Antibody mutations at the surface of TusB

The antibody Fv in this study covered a patch of helices, strand and loops on TusB, a sulfurtransferase complex subunit from Microbulbifer. The surface was largely polar, with acidic, basic and amide side chains set among a few nonpolar ones. Every structure and every effect on binding described here was computed, and none was measured.

Target sequence: MTLHIVSKSPYTSSALKECLGAFAQDDSLLLIEDGVYALRHEALETVPSTQIFCLEEDVAARGQQKLAANMDRVEMIDDARWVQLCTQHQPIVSWFR

Starting design: VH: QVQLQESGPGLVKPSETLSLTCTVSGFDVDIPQTHWVRQAPGKGLEWLGVIYSEGNTKYNTPFTSRLTISVDTSKNQFSLKLSSVTAADTAVYYCARKHSSALAHWGQGTLVTVSS VL: EIVLTQSPDFQSVTPKEKVTITCRASQSVRDNLHWYQQKPDQSPKLLIKHARLLSSGIPSRFSGSGSGTDFTLTINSLEAEDAATYYCQQYDSKPFTFGQGTKLEIK

In silico complex, binder last:
């Protein structure tokens, strides 16, 4: 199971689109930094994962808390949960271009 | 910090509607998910349902025909109505708020007794 | 619906002992399992989230382990204030469900 970390906005970068091209059924998605803007993007509906993670600090800094909290599939996480996710996935892939 | 307080009549007659209010205070603004959980005396915890700030709800299957959860976002108030109650609905009712996928903030609970 | 079965239902324990409580899920809940502590006449209190992560302010004598279907709550060196009922809860899928509870008493 791969943990995909997307750090760029789907509105200014192809990172999410490229990530979804490599995304397998049991993979997980973590949105950090500007990647949290994916929560508003229609491409998110094509993610096969039953759960999408986003870093709560980055969500808060970008005003996306209400959106994230209204989405059943979305879990806002702290650093401790991020570390835990990293221990449960192999490999871990970052999408930043 | 978020604080929750349940309120309601305490005693409800059988076949009538149980009505509760959960008031959310403290400045962790716009936490849009409020859950309701109950506990019959001497029994375990039972999840009833959830409401989101846009008004969407999800109910536990046995309650879909009797349960209505609603929100007044201008007052940070959440309401639970359970119709056609019986003695089996006697319980302590809690409202709770989600944080990081866990029910991290709970009200003190309010006992509702269904009796003639 | 996912059924959570706790063991034991009740245990009488001596202070300073190690206590182990188990929770078994009827199907995999991955790591989407929480533990709550409830003292008499009090609301449930979040103890451990995501099977292993201590909630803020919870003493380090509490720990959690497991994934999938088998989970364990451990209290190392039990304190008198740990007398309570403990519940596991899954959030993997709706309806969210709780275990039946494990009551700990202190001798």
């Amino acid at each position: 199971m791969t943990l995909h970390i997307v750090s760029k906005s789907p509105y200014t970068s192809s990172a999410l689109k490229e990530c979804l091209g490599a995304f397998a059924q049991d993979d997980s998605l973590l949105l950090i930094e500007d990647g949290v803007y994916a929560l508003r993007h229609e491409a998110l509906e094509t993610v096969p994962s039953t759960q999408i993670f986003c870093l709560e600090e980055d969500v808060a800094a970008r005003g996306q808390q209400k959106l994230a909290a209204n989405m059943d599939r979305v879990e806002m996480i702290d650093d401790a949960r991020w570390v835990q996710l990293c221990t449960q996935h192999q490999p871990i892939v970052s999408w930043f271009r | 910090q978020v604080q929750l307080q349940e309120s309601g009549p305490g005693l409800v007659k059988p076949s009538e509607t149980l009505s509760l209010t959960c008031t959310v205070s403290g400045f962790d603004v716009d936490i849009p998910q409020t859950h309701w959980v109950r506990q019959a005396p001497g029994k375990g915890l039972e999840w009833l349902g959830v409401i989101y700030s846009e008004g969407n709800t999800k109910y536990n299957t046995p309650f879909t025909s009797r349960l209505t959860i609603s929100v007044d976002t201008s007052k940070n108030q959440f309401s639970l109505k359970l119709s056609s109650v019986t003695a089996a609905d006697t319980a302590v009712y809690y409202c709770a708020r989600k944080h990081s996928s866990a029910l991290a903030h709970w009200g003190q609970g309010t006992l509702v007794t269904v009796s003639s | 619906e996912i059924v959570l079965t706790q063991s034991p239902d009740f245990q009488s324990v001596t202070p300073k002992e190690k206590v182990t409580i188990t929770c078994r899920a009827s199907q995999s809940v991955r790591d989407n399992l929480h533990w709550y502590q409830q003292k008499p006449d009090q609301s449930p209190k979040l103890l451990i989230k995501h099977a292993r992560l201590l909630s803020s302010g919870i003493p380090s004598r509490f720990s959690g382990s497991g994934s999938g279907t088998d989970f364990t709550l451990t209290i190392n060196s039990l304190e008198a204030e740990d007398a309570a009922t403990y519940y596991c809860q899954q959030y993997d899928s709706k309806p969210f469900t709780f275990g039946q509870g494990t009551k700990l008493e202190i001798k």

Antibody residues carry the prefix H: for the heavy chain or L: for the light chain, and target residues have no prefix. Numbering is sequential along each chain. Each mutant was made from, and compared with, the best design so far, called the parent.

The first mutation was H:Y52R in CDR-H2, where the tyrosine lay against the target's Asn70 and Asp72 and hydrogen-bonded to the latter. The mutant ranked lower, and the starting design remained the parent. The arginine formed a salt bridge with Asp72, rested on Asn70 and bonded to its backbone. Pairing the charges may not have repaid the cost of confining a long, flexible side chain and stripping away its water.

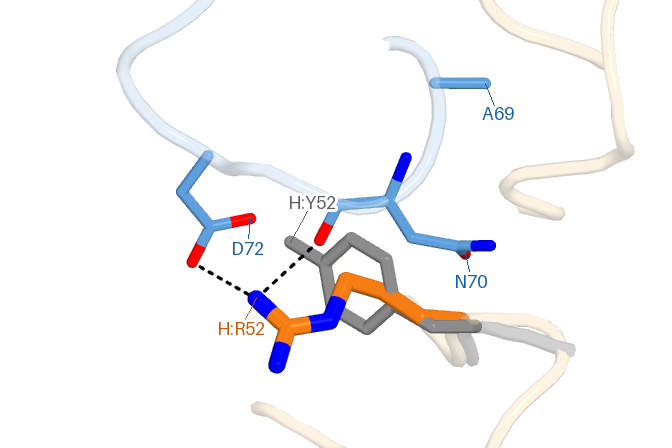
H:Y52R is shown near Ala69, Asn70 and Asp72, with the old side chain gray, the new one orange and the target's residues blue. These views use one predicted model apiece and draw its polar contacts as dashes; the discussion ignores those that don't recur across predictions.

H:Y52N replaced the same tyrosine, beside Asn70 and Asp72, with a small amide. This change was computed to be favorable, and the mutant became the parent. H:Asn52 still touched Asn70 but no longer reached Asp72, and H:Glu54 lost a hydrogen bond to Asn70. Those losses do not explain a gain, although the arginine and asparagine results together suggest that a compact residue fitted this site more easily.

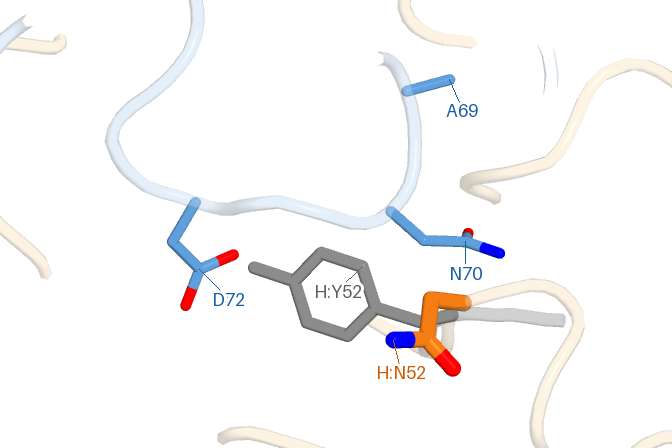
H:Y52N is shown with the target's Ala69, Asn70 and Asp72.

In CDR-H1, H:Q33S shortened a glutamine that hydrogen-bonded to the backbone of Ala69. The mutant was expected to be a far weaker binder and was set aside. Serine only grazed Ala69 and Asp72, and the light chain lost contacts with Gln51, Glu75 and Ala80. Serine was probably too short to make the backbone bond, which may have helped set the position of the whole Fv.

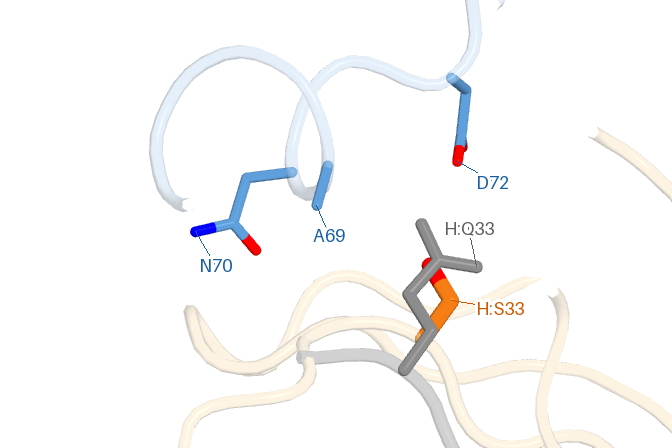
H:Q33S appears beside the target's Ala69, Asn70 and Asp72.

L:L53Y put an aromatic ring in CDR-L2, where leucine sat against the helical residues Ala80, Arg81 and Gln84. It was far inferior by the score, so leucine stayed. The mutant could not be placed reliably on the target, leaving its contacts unknown. One possibility is that the large, rigid ring had too little room against the helix.

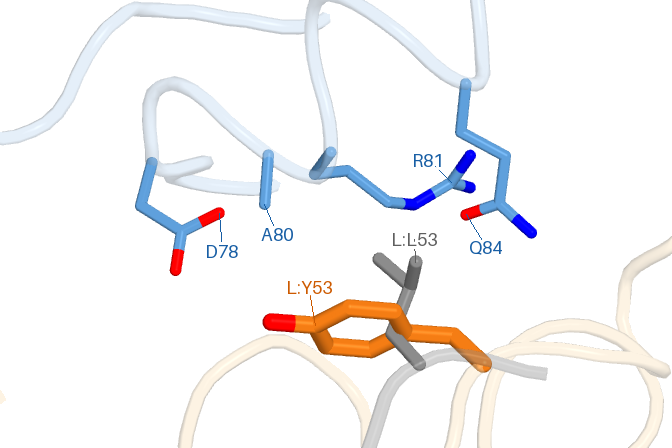
L:L53Y is drawn with the target's Asp78, Ala80, Arg81 and Gln84.

H:P32M exchanged a CDR-H1 proline resting on Ala69 for methionine. The mutant ranked higher and was carried forward. Methionine itself hardly met Ala69, but H:Asp30 now lay against Lys66 in a salt bridge, and H:Asn52 gained a hydrogen bond to Asn70, while L:Asn32 lost one to Gln51. Because proline restricts the backbone, removing it may have let the loop settle so that its neighbors made better contacts.

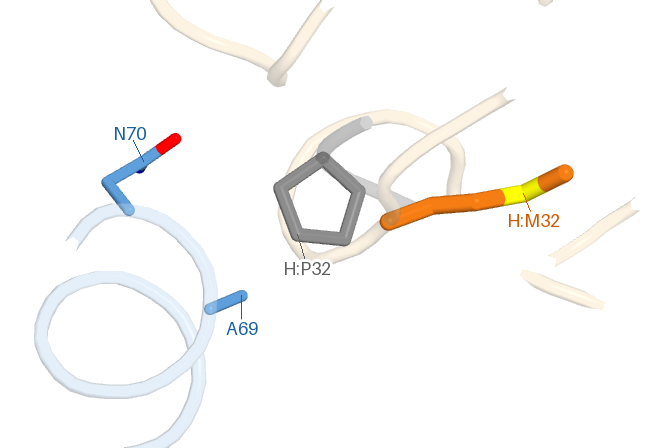
H:P32M is shown next to the target's Ala69 and Asn70.

With L:L53I, the leucine against Ala80, Arg81 and Gln84 became its beta-branched isomer. The ranking was about the same, and the parent was kept. Isoleucine held on to Ala80 and Gln84 but not Arg81, which gained a hydrogen bond with L:Asn32. Given the tyrosine result, a medium aliphatic side chain seemed to matter more than where it branched.

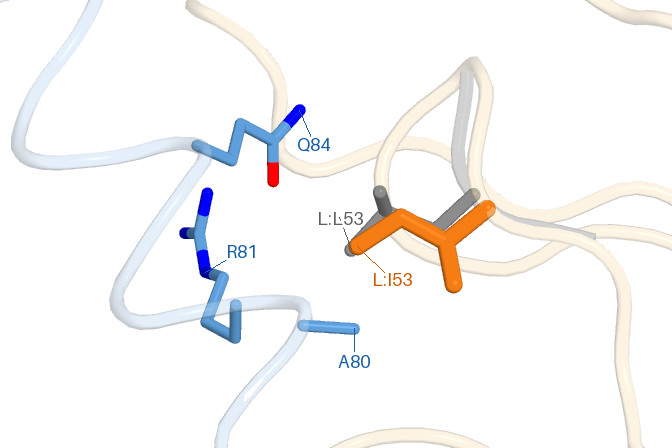
L:L53I appears with the target's Ala80, Arg81 and Gln84.

H:Q33I placed a nonpolar side chain where glutamine bonded to the Ala69 backbone. It was computed to be strongly unfavorable and was dropped. Isoleucine nestled against Ala69, Asn70 and Asp72, and H:Lys98 gained a salt bridge with Asp72, but H:Asp30 lost its hold on Lys66. As with serine, the backbone hydrogen bond was gone, and extra packing apparently could not replace it.

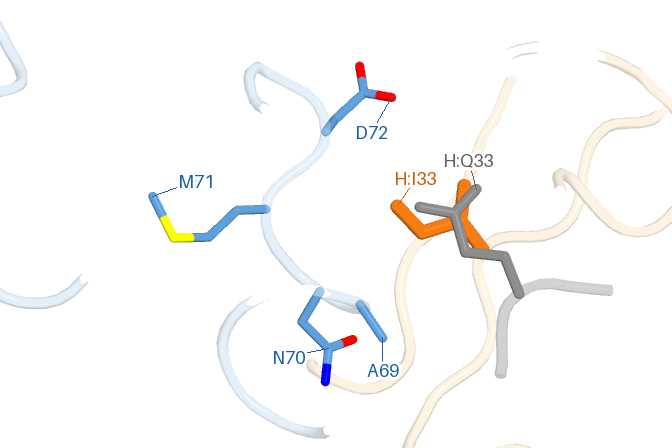
H:Q33I is shown among the target's Ala69, Asn70, Met71 and Asp72.

At the base of CDR-H3, H:R97K swapped one positive residue for another at a site with no persistent target contact. The score scarcely distinguished the mutant from the parent, and arginine was retained. Lysine made no lasting contact either, so a change that preserved the charge presumably disturbed little.

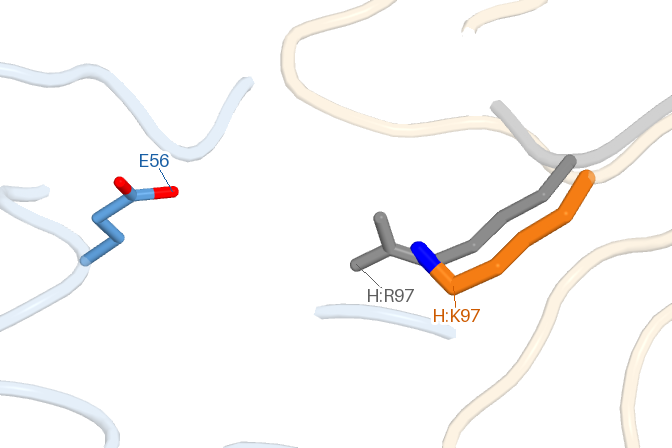
H:R97K is drawn with the target's Glu56.

H:E54D removed one methylene from a CDR-H2 glutamate that leaned on Asn70. The result was expected to be a weaker binder and was not kept. Aspartate still touched Asn70 and added a backbone hydrogen bond with it, but the bonds from H:Gln33 to Ala69 and from H:Asn52 to Asn70 disappeared. Drawing the carboxylate closer to the loop may have upset this shared polar network.

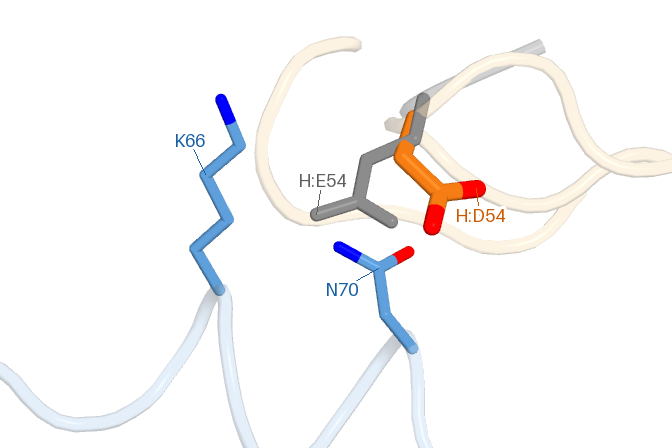
H:E54D appears beside the target's Lys66 and Asn70.

H:E54Q kept the length of that glutamate against Asn70 while removing its charge. The mutation was computed to be roughly neutral, leaving the parent in place. Glutamine lay on Asn70 just as glutamate had, which suggested that the negative charge contributed little here.

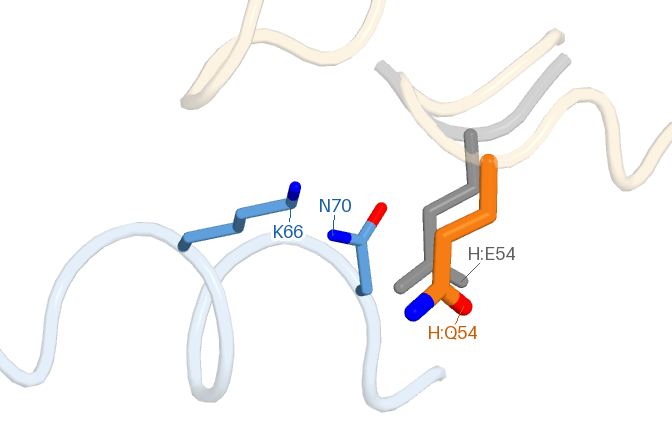
H:E54Q is shown with the target's Lys66 and Asn70.

In CDR-H3, H:S100K lengthened a serine that only brushed Met76. This mutant ranked about level with the parent and was not adopted. Lysine stretched across Glu56, Met76 and Ile77 and formed salt bridges with Glu56 and Asp78. Elsewhere, L:Asn32 regained its bond to Gln51 and H:Asn52 lost its bond to Asn70. That loss, along with the cost of partly burying charged groups, may have cancelled the benefit of the added contacts.

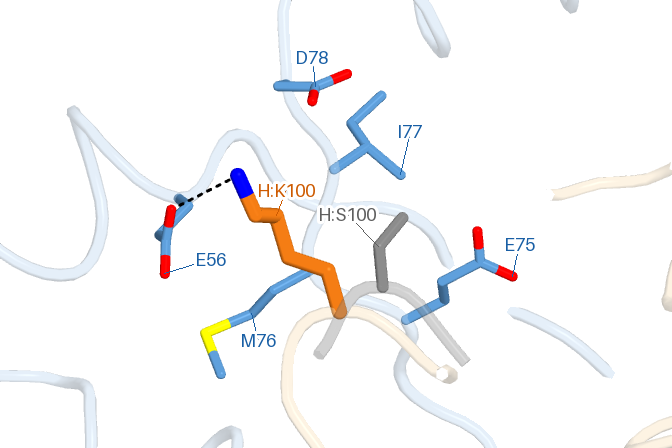
H:S100K is drawn with the target's Glu56, Met76, Ile77 and Asp78.

L:H50R altered a CDR-L2 histidine that lay against Arg81 and made a backbone hydrogen bond with Gln84. The mutant ranked far lower and was discarded. Its predicted placement was too uncertain for any contacts to be read. A long, positive side chain beside the target's own Arg81 could plausibly have caused both repulsion and crowding.

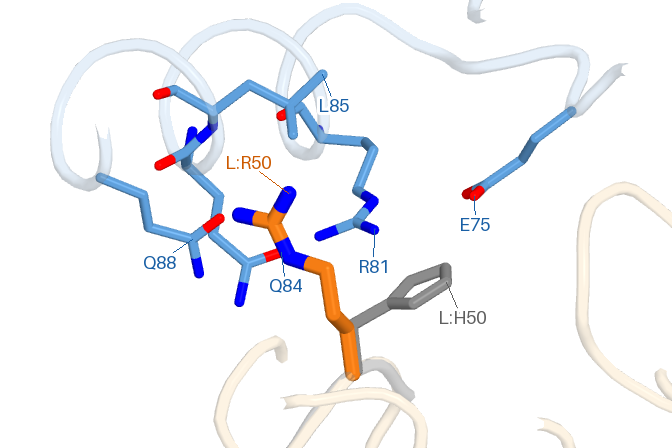
L:H50R is overlaid on the parent's pose, with the target's Glu75, Arg81, Gln84 and Gln88.

H:D30R reversed the charge of the CDR-H1 aspartate that was salt-bridged to Lys66. A much weaker binder was expected from this change, and aspartate stayed. Arginine made only glancing contact with Lys66, and the hydrogen bonds of H:Gln33 to Ala69 and H:Asn52 to Asn70 were lost too. Turning an attraction into a repulsion probably loosened the neighboring contacts as well.

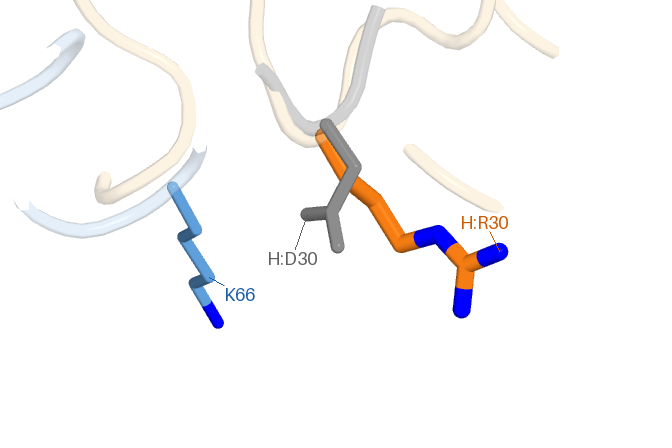
H:D30R appears next to the target's Lys66.

In CDR-L3, L:K94H replaced a lysine that formed a salt bridge with Asp72. It was neither superior nor inferior by the score to any clear degree, so the parent stood. Histidine scarcely reached Asp72, but H:Lys58 took over the salt bridge, and L:Asn32 bonded to Gln51. The substitute lysine may have masked the loss of the original pairing.

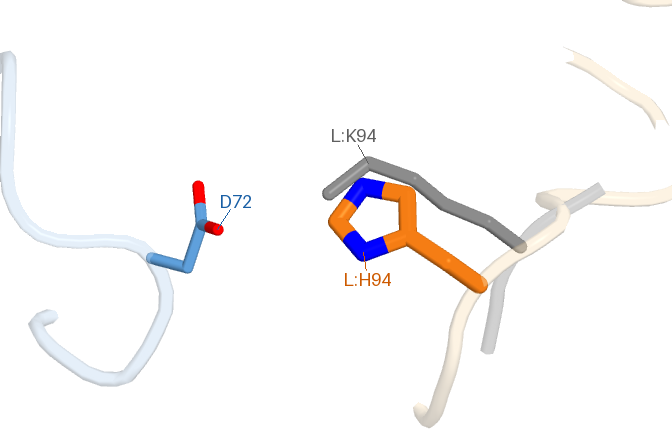
L:K94H is shown with the target's Asp72.

H:E54F introduced a hydrophobic ring in place of the glutamate resting on Asn70. The mutation was computed to be unfavorable and went no further. Phenylalanine covered Lys66 as well as Asn70, and H:Ser101 gained a hydrogen bond to Glu75, so the contacts alone did not account for the decline. Taken with aspartate and glutamine, the result suggested that this polar spot preferred a polar side chain of glutamate's length.

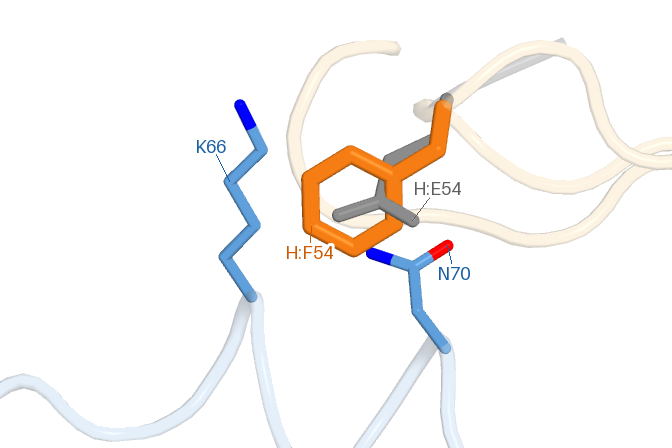
H:E54F is drawn beside the target's Lys66 and Asn70.

H:S100L put leucine in place of the CDR-H3 serine that had little contact with Met76. The mutant was superior by the score and became the parent. Leucine fitted against Glu56, Met76, Ile77 and Asp78, although L:Leu53 no longer touched Arg81. It covered much the same ground as lysine had, and the likely difference was that it shielded the nonpolar strand residues without bringing a charge of its own into the interface.

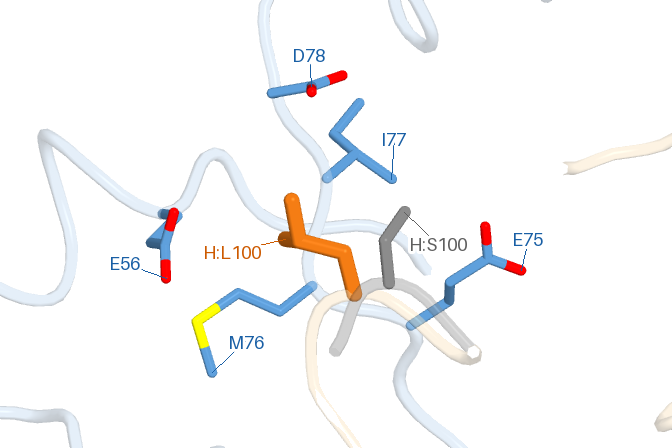
H:S100L appears with the target's Glu56, Met76, Ile77 and Asp78.

L:R52M removed the charge from a CDR-L2 position where arginine just skimmed Gln84. Predicted binding was essentially unchanged, and the mutation was not carried forward. Methionine made fuller contact with Gln84, but added packing against a polar residue at the margin of the site was apparently worth little.

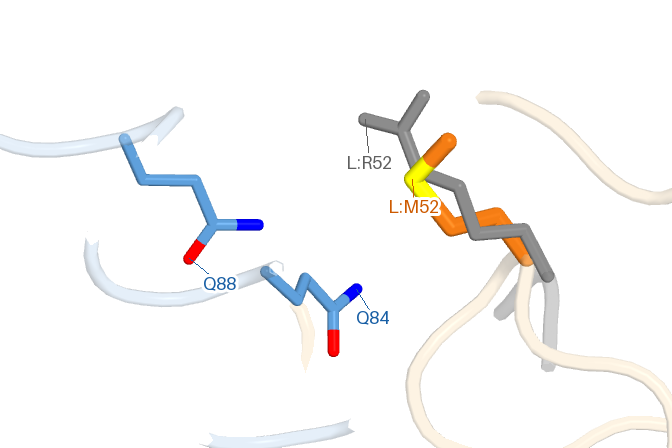
L:R52M is shown near the target's Gln84 and Gln88.

The best design overall combined H:Y52N, H:P32M and H:S100L. It ranked far higher than the starting design, and its interface was predicted with confidence.

Final design: VH: QVQLQESGPGLVKPSETLSLTCTVSGFDVDIMQTHWVRQAPGKGLEWLGVINSEGNTKYNTPFTSRLTISVDTSKNQFSLKLSSVTAADTAVYYCARKHLSALAHWGQGTLVTVSS VL: EIVLTQSPDFQSVTPKEKVTITCRASQSVRDNLHWYQQKPDQSPKLLIKHARLLSSGIPSRFSGSGSGTDFTLTINSLEAEDAATYYCQQYDSKPFTFGQGTKLEIK

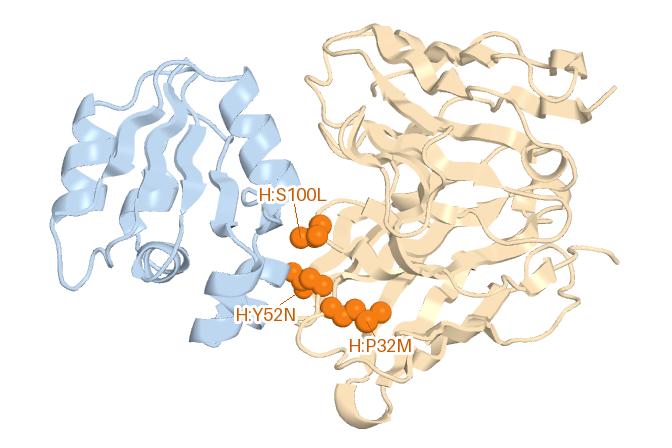
The whole final complex is shown with the target pale blue, the binder pale orange and the side chains that differ from the start as orange spheres.

Along the target's helix from Gln65 to Asn70, the predictions favored well-fitted polar residues: an acid at H:30 facing Lys66, a compact asparagine at H:52 against Asn70, and glutamate or glutamine at H:54. They preferred methionine to proline at H:32, probably for the freedom it gave the loop. Glutamine was strongly favored over serine and isoleucine at H:33, although its bond to Ala69 was not among the final model's main contacts. Over Met76 and Ile77 they favored leucine at H:100, and beside Ala80 and Gln84 either leucine or isoleucine at L:53, with histidine at L:50 against Arg81.

The modelled interface also rested on residues that were never varied. H:Ile31 met Gln65 and Lys66, H:Ser53 bonded to Asn70, H:His99 bonded to Glu56, and H:Ser101 and L:Tyr91 lay on Glu75. Salt bridges joined L:Asp31 to Arg81 and L:Lys49 to Asp78. Another, from L:Lys94 to Asp72, appeared replaceable when tested.

The predictions disfavored arginine facing Lys66 or Arg81, large side chains at H:52, aromatic rings at H:54 and L:53, and shorter side chains at H:33 and H:54. Adding a salt bridge was not enough by itself to lift a design. What they rewarded was keeping the polar network around Lys66 and Asn70 intact while covering the nearby strand with an uncharged, aliphatic side chain.